Researcher: The target is a putative acetyltransferase: MEVIHDKVNNRFVINIDGLDSFVEYSLNEKEMNLYHTYTPPQLRGKGLAEKVVLSAIEYAKENSLKVIPSCSYVAVFMQRHPEYSELLK

The starting design is an 87-residue minibinder: DNNSLKIFYEGDIKVEILKENKSPDRISYIYRVTQNGKSEAYYLRNTVKFEGKTYDLAKMSRKELLKLMVKLYRKFKRQDAKLKKNQ

A model of the two together, with the target as the first chain:
Amino acid sequence: MEVIHDKVNNRFVINIDGLDSFVEYSLNEKEMNLYHTYTPPQLRGKGLAEKVVLSAIEYAKENSLKVIPSCSYVAVFMQRHPEYSELLK
Amino acid sequence: DNNSLKIFYEGDIKVEILKENKSPDRISYIYRVTQNGKSEAYYLRNTVKFEGKTYDLAKMSRKELLKLMVKLYRKFKRQDAKLKKNQ
């Protein structure tokens, strides 16, 4: 249950039994726009969306990127985790 | 053509296929690249567009796939280096 940075498709993904839970981003210079999250119904209730979003946030922190929380899940995540508010654009 | 090959070396770059997922309409690979004692995991699914060419993973030999993984790794390392310089 390890998050993989899918750099080809601009996603942070967990793959379990061929099913992907992920957050998608676009990157413009120093801004990482997290615009879409998805967890298949078969994988819901396991905290996977939180894991992939957290990995994206940690990547942004390590690379001095600002985060744009364009999808509602990420926006709520950032509200619940004020320790990451400095990354908000 | 060595379709059972799971480990490939090119110079000091090691590529290991960790997991292959196949179903009727999808194919994906989880793989690890190691260089200079550092490892990173990567993911490919279905098709890859790279340098103006489209690669259909289902139609590639294992040797072709492993070579693509090395080319992608070198691109990713260049991108990472650019991000670090733009501090």
């Amino acid at each position: 249950m390890e998050v993989i940075h899918d750099k080809v498709n601009n996603r942070f993904v967990i793959n379990i039994d061929g099913l992907d839970s992920f957050v998608e981003y676009s990157l413009n210079e120093k801004e990482m726009n997290l615009y879409h999250t998805y967890t298949p119904p078969q994988l819901r209730g396991k905290g996977l969306a939180e894991k992939v979003v957290l990995s994206a946030i940690e990547y942004a922190k390590e690379n001095s990127l600002k985060v744009i929380p364009s999808c509602s899940y990420v926006a709520v995540f950032m509200q619940r985790h004020p320790e990451y508010s400095e990354l908000l654009k | 053509d060595n379709n059972s090959l799971k480990i490939f070396y090119e110079g000091d770059i090691k590529v290991e296929i960790l997991k292959e997922n196949k179903s009727p309409d999808r194919i994906s690979y989880i793989y690890r690249v190691t260089q200079n004692g550092k490892s990173e995991a990567y993911y490919l699914r279905n098709t890859v567009k790279f340098e103006g060419k489209t690669y259909d993973l289902a139609k590639m030999s294992r040797k072709e796939l492993l070579k693509l993984m090395v080319k992608l790794y070198r691109k990713f390392k260049r991108q990472d280096a650019k991000l670090k310089k733009n501090q």

Where do they meet?

Modeller: Binder strands and a helix cover a target surface running from Ile4 through Lys7, Val8 and Arg11 to Asp20, with further contact at Lys30. All structures and binding effects here are computed and would need experimental confirmation. Each trial makes swaps in the binder and is compared with the best design so far, the reference.

Researcher: What do A41M, R45I, L72K and F76L do?

Modeller: The variant ranks far lower, with no reliable placement on the target. In the reference, helix residues Leu72 and Phe76 cover target Val8, so adding charge and shrinking the ring may spoil that hydrophobic patch. The swaps also remove Arg45's salt bridge to target Asp20 and enlarge Ala41, leaving the cause open.

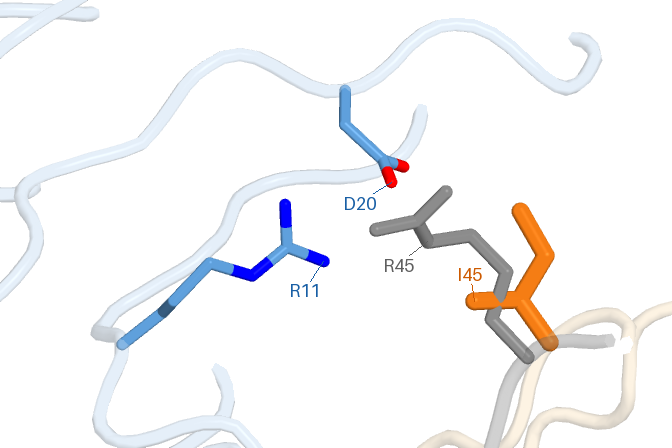
R45I overlaid on the reference pose near target Arg11 and Asp20, with the old side chain gray, the new orange and target residues blue. These views use one predicted model apiece and draw its polar contacts as dashes; a bond that most other predictions lack is treated as absent in the text.

Researcher: And Y43H, R45Y, L72K and N86F?

Modeller: They are expected to reduce affinity sharply, and the binding mode becomes uncertain. Binder Tyr43 lies against target Ile4, Asp6, Val13 and Asn15 and hydrogen-bonds to Asp20, a span histidine may not manage. Lysine again replaces a hydrophobic partner of target Val8.

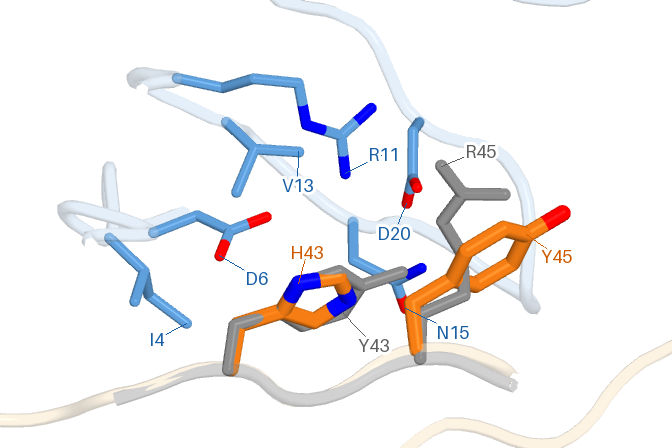
Y43H and R45Y overlaid on the reference pose, near target Arg11, Val13 and Asp20.

Researcher: How about N21Q, Y42Q and D80E?

Modeller: This variant ranks far higher and becomes the reference. On the binder's fourth strand, Tyr42 only grazed the target, whereas Gln42 hydrogen-bonds to the backbone of target His5 and Lys7. The longer Glu80 keeps the salt bridge to target Lys7 and also reaches Tyr59, while binder Glu40 gains a bridge to that lysine. Gln21 loses Asn21's hydrogen bond to target Asn15. The added polar contacts plausibly outweigh that loss, though no swap is isolated.

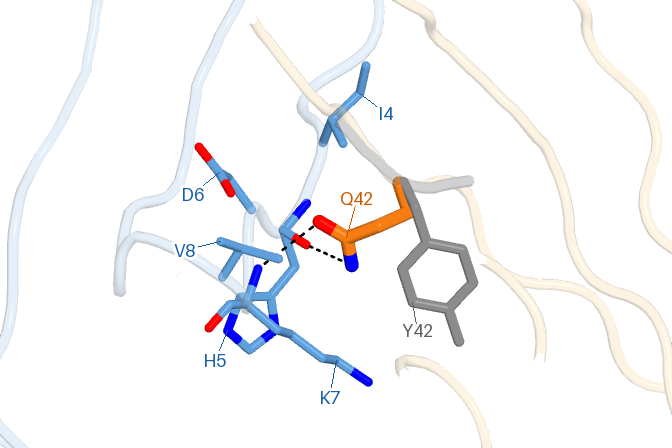
Y42Q beside target Ile4 through Val8.

Researcher: What about Q21T, A41I, F76Y and E80A?

Modeller: The predicted effect is strongly negative, with no dependable pose. Alanine cannot make binder Glu80's bonds to target Lys7 and Tyr59, and Tyr76 brings a hydroxyl to the ring covering target Lys7 and Val8. Either could contribute.

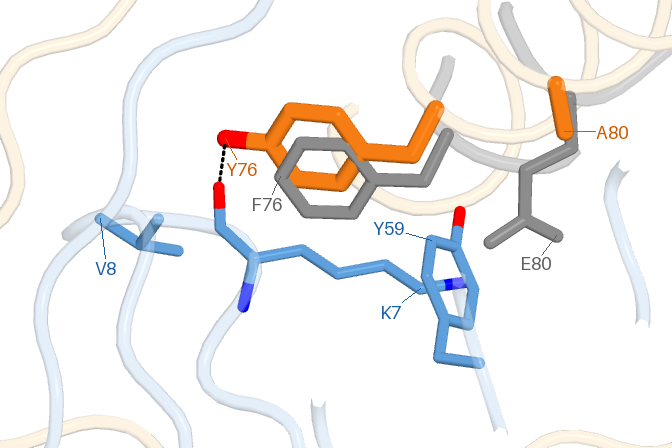
F76Y and E80A with target Lys7, Val8 and Tyr59.

Researcher: What does S23R do alone?

Modeller: It ranks about level, so the reference stays. Neither serine nor arginine at this second-strand position holds a lasting target contact. Binder Gln42 loses its hydrogen bond to the target Lys7 backbone, at no evident cost.

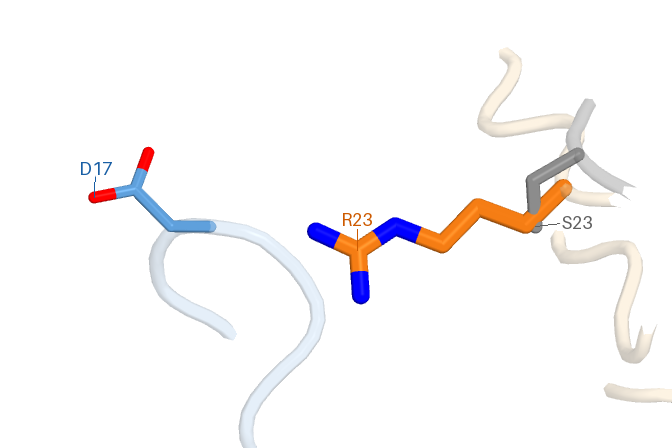
S23R near target Asp17.

Researcher: And Q42E, F76L, E80M and L83M?

Modeller: The set is computed to be highly unfavorable, and its position is unresolved. Unlike binder Gln42, glutamate cannot donate a hydrogen bond to the target backbone. Met80 gives up the charge pairing with target Lys7, and Leu76 offers Val8 less surface, so several losses may add up.

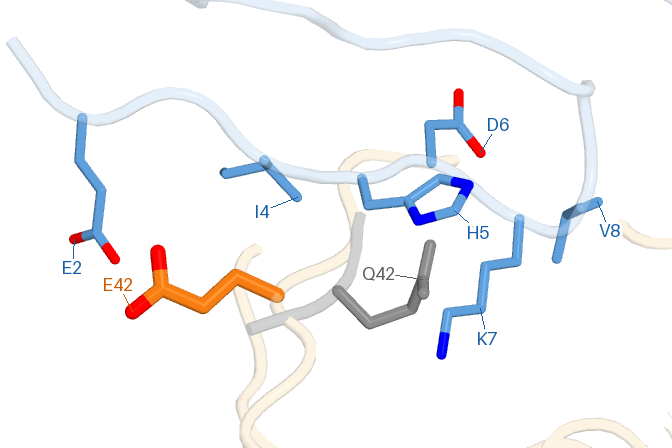
Q42E overlaid on the reference pose, near target His5, Asp6 and Lys7.

Researcher: How do R26T, Q42H and N86W fare?

Modeller: They rank much lower, without a trustworthy pose. Binder Arg26 reaches from the third strand to hydrogen-bond with the backbone of target Gly18, and threonine is probably too short for that. His42 may also fit the target backbone less well than glutamine.

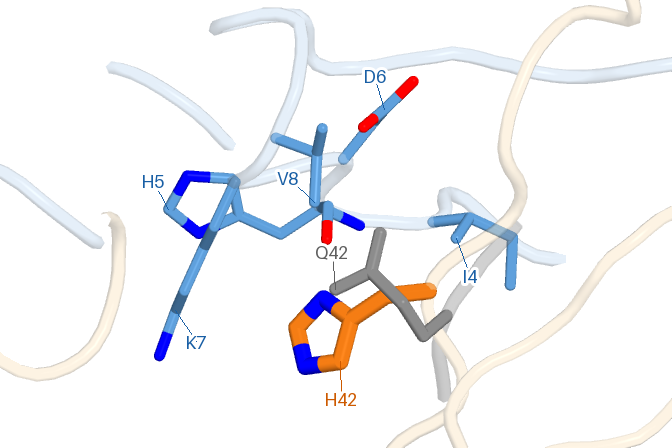
Q42H beside target Ile4 through Val8.

Researcher: What follows from E40Y, L44M, F76I and L83F?

Modeller: Affinity is expected to drop steeply, and no clear arrangement emerges. Tyr40 cannot form a salt bridge to target Lys7, and Ile76 removes the ring beside it. Binder Leu83 nestles against target Leu27 and Leu65, where phenylalanine may be too bulky.

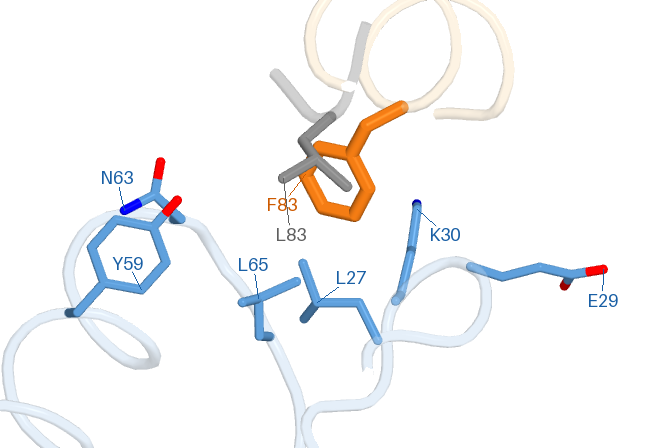
L83F with target residues including Leu27, Lys30 and Leu65.

Researcher: What about R45I by itself?

Modeller: It is computed to be favorable and is carried forward. On the fourth strand, Arg45 paired with target Asp20 but also sat close to the positive Arg11. Isoleucine just brushes those residues and Asn9. Relieving the repulsion may be worth more than the salt bridge, and isoleucine also suits a strand. The first trial included this swap, so its companions probably caused that decline.

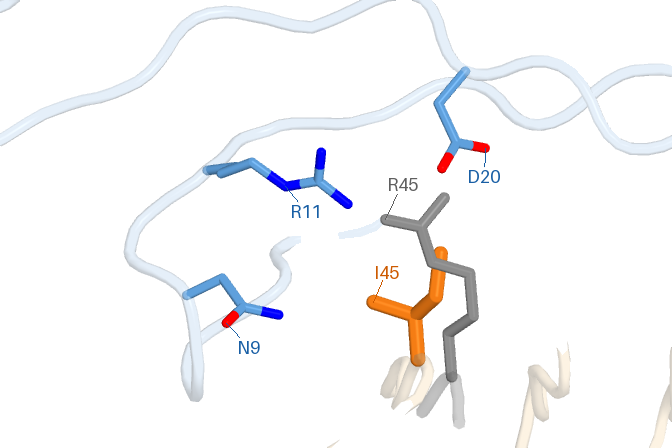
R45I with target Asn9, Arg11 and Asp20.

Researcher: And S4K?

Modeller: The predicted effect is neutral, and the swap is not kept. This binder loop position makes no persistent target contact as serine or lysine, so the added charge has no partner there.

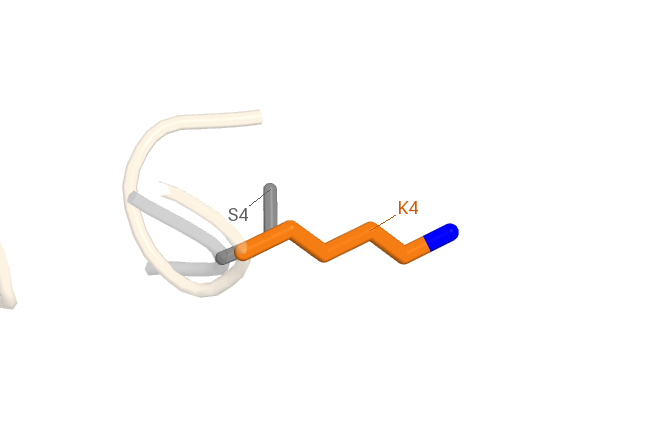
S4K, with no target residue close enough to draw.

Researcher: What do E40Y, Y43A, F76L and N86H give?

Modeller: They rank far below the reference and leave the pose in doubt. Ala43 strips away the ring that meets target Asp6 and Val13, along with the hydroxyl that bonds to Asp20. Both Glu40's charge and Phe76's ring vanish from beside target Lys7, so the likely damage is widespread.

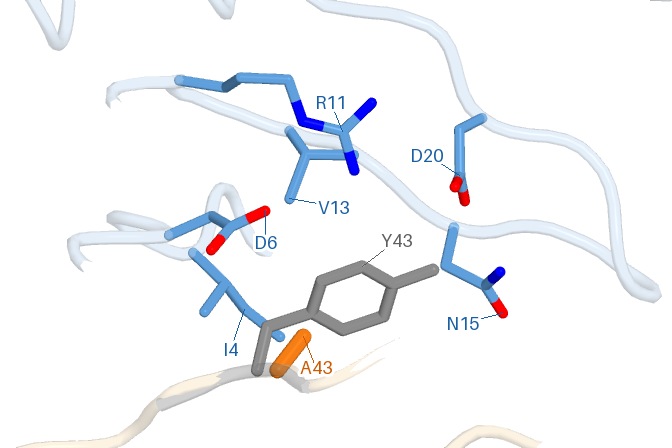
Y43A overlaid on the reference pose, near target Asp6, Val13 and Asp20.

Researcher: How about E40Q, I45M and L83Q?

Modeller: These are expected to reduce affinity greatly. Gln40 turns the salt bridge with target Lys7 into a neutral hydrogen bond. Gln83 loses Leu83's backbone hydrogen bond to target Lys30 and only skims Glu29 and Leu65. Met45 makes little contact, much like isoleucine, and binder Val48 slips off target Val8. The interface seems to loosen in several places.

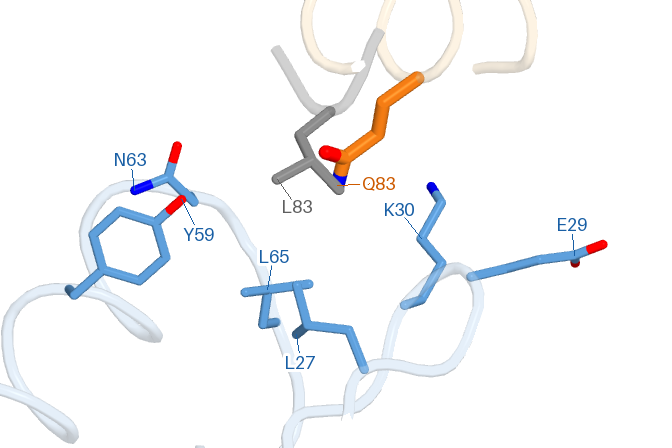
L83Q with target residues including Glu29, Lys30 and Leu65.

Researcher: And Y43F, F76S and E80K?

Modeller: The combination is computed to be very unfavorable, with no settled placement. Phe43 lacks the hydroxyl for target Asp20, Ser76 offers little cover for target Val8, and Lys80 puts a positive charge where glutamate paired with target Lys7. Their separate costs are unknown.

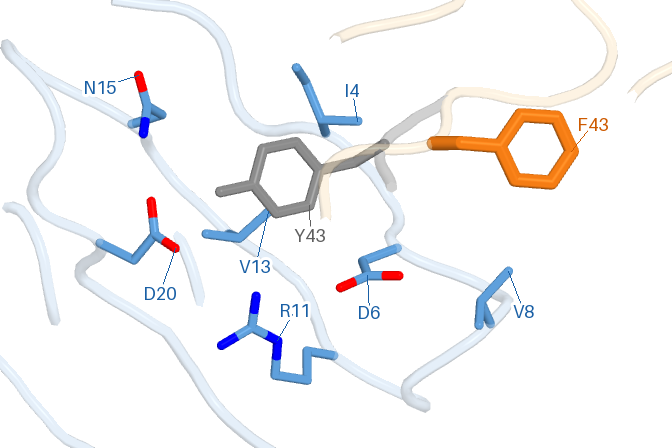
Y43F overlaid on the reference pose, near target Asp6, Val13 and Asp20.

Researcher: What happens with K19Q, Q42Y, L44V and N86W?

Modeller: The variant ranks much lower and cannot be placed with confidence. Restoring Tyr42 removes the glutamine that hydrogen-bonds to the target His5 backbone, and valine may fall short of Leu44's contact with target Val8. Binder Lys19 and Asn86 had only glancing contacts to lose.

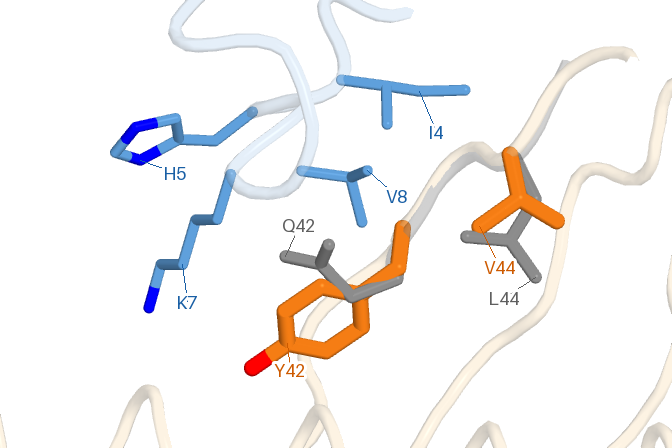
Q42Y and L44V with target Ile4, His5, Lys7 and Val8.

Researcher: What about L5P, Y9N, A41L and E51G?

Modeller: They are expected to enhance affinity, and all four enter the reference. Binder Ala41 rested against target Ile4, and the larger leucine extends that contact to Glu2. The other positions have no stable target contact before or after. Extra packing is a plausible explanation, but effects on the binder's own fold cannot be excluded.

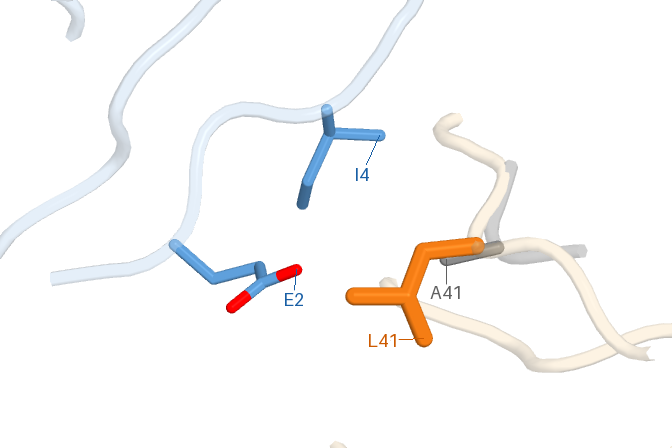
A41L with target Glu2 and Ile4.

Researcher: And I30L, E40H, L41F and E80R?

Modeller: The predicted effect is heavily negative, and the pose is unreliable. His40 and Arg80 replace the glutamates that pair with target Lys7, with arginine likely to repel it. Leu30 and Phe41 also reshape the binder surface that fits against target Ile4.

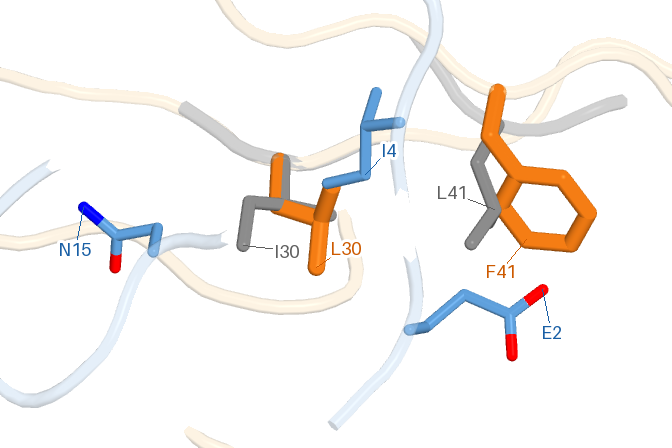
L41F and I30L overlaid on the reference pose, with target Glu2, Ile4 and Asn15.

Researcher: Which design comes out best overall?

Modeller: The one carrying L5P, Y9N, N21Q, A41L, Y42Q, R45I, E51G and D80E. It ranks far higher than the start, and its predicted interface is confident.

Its sequence is: DNNSPKIFNEGDIKVEILKEQKSPDRISYIYRVTQNGKSELQYLINTVKFGGKTYDLAKMSRKELLKLMVKLYRKFKRQEAKLKKNQ

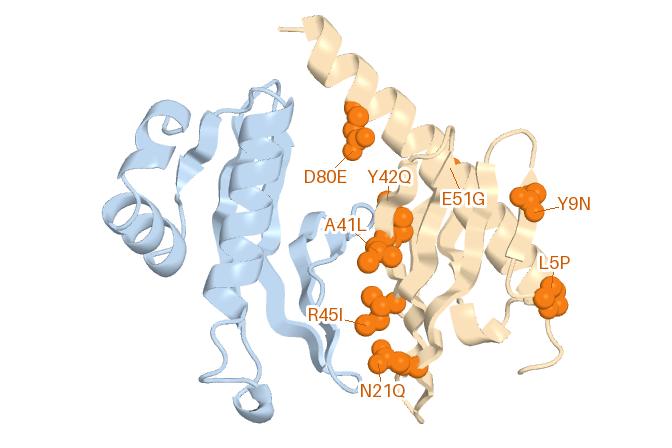
The final complex, with the target pale blue, the binder pale orange and side chains changed from the start as orange spheres.

Researcher: What does this target want from a binder?

Modeller: The predictions favor acidic partners for target Lys7, supplied by binder Glu40 and Glu80, the latter also reaching target Tyr59. They favor hydrophobic cover too: binder Val48, Leu72 and Phe76 over target Val8, Ile30 and Leu41 against target Ile4, and Leu83 beside target Leu65.

Target Asp20 takes a hydrogen bond from binder Tyr43 and a salt bridge from Arg26. In the final model, binder Gln21 hydrogen-bonds to target Asn15. Glutamine looks preferable at binder position 42, although its backbone bonds do not persist in that model.

The clearest single lesson is that isoleucine is favored over arginine at binder position 45, probably because target Arg11 is so close. The predictions also argue against replacing Tyr43 or Phe76, putting lysine at 72, or removing the acids at 40 and 80, though that evidence comes entirely from combined swaps.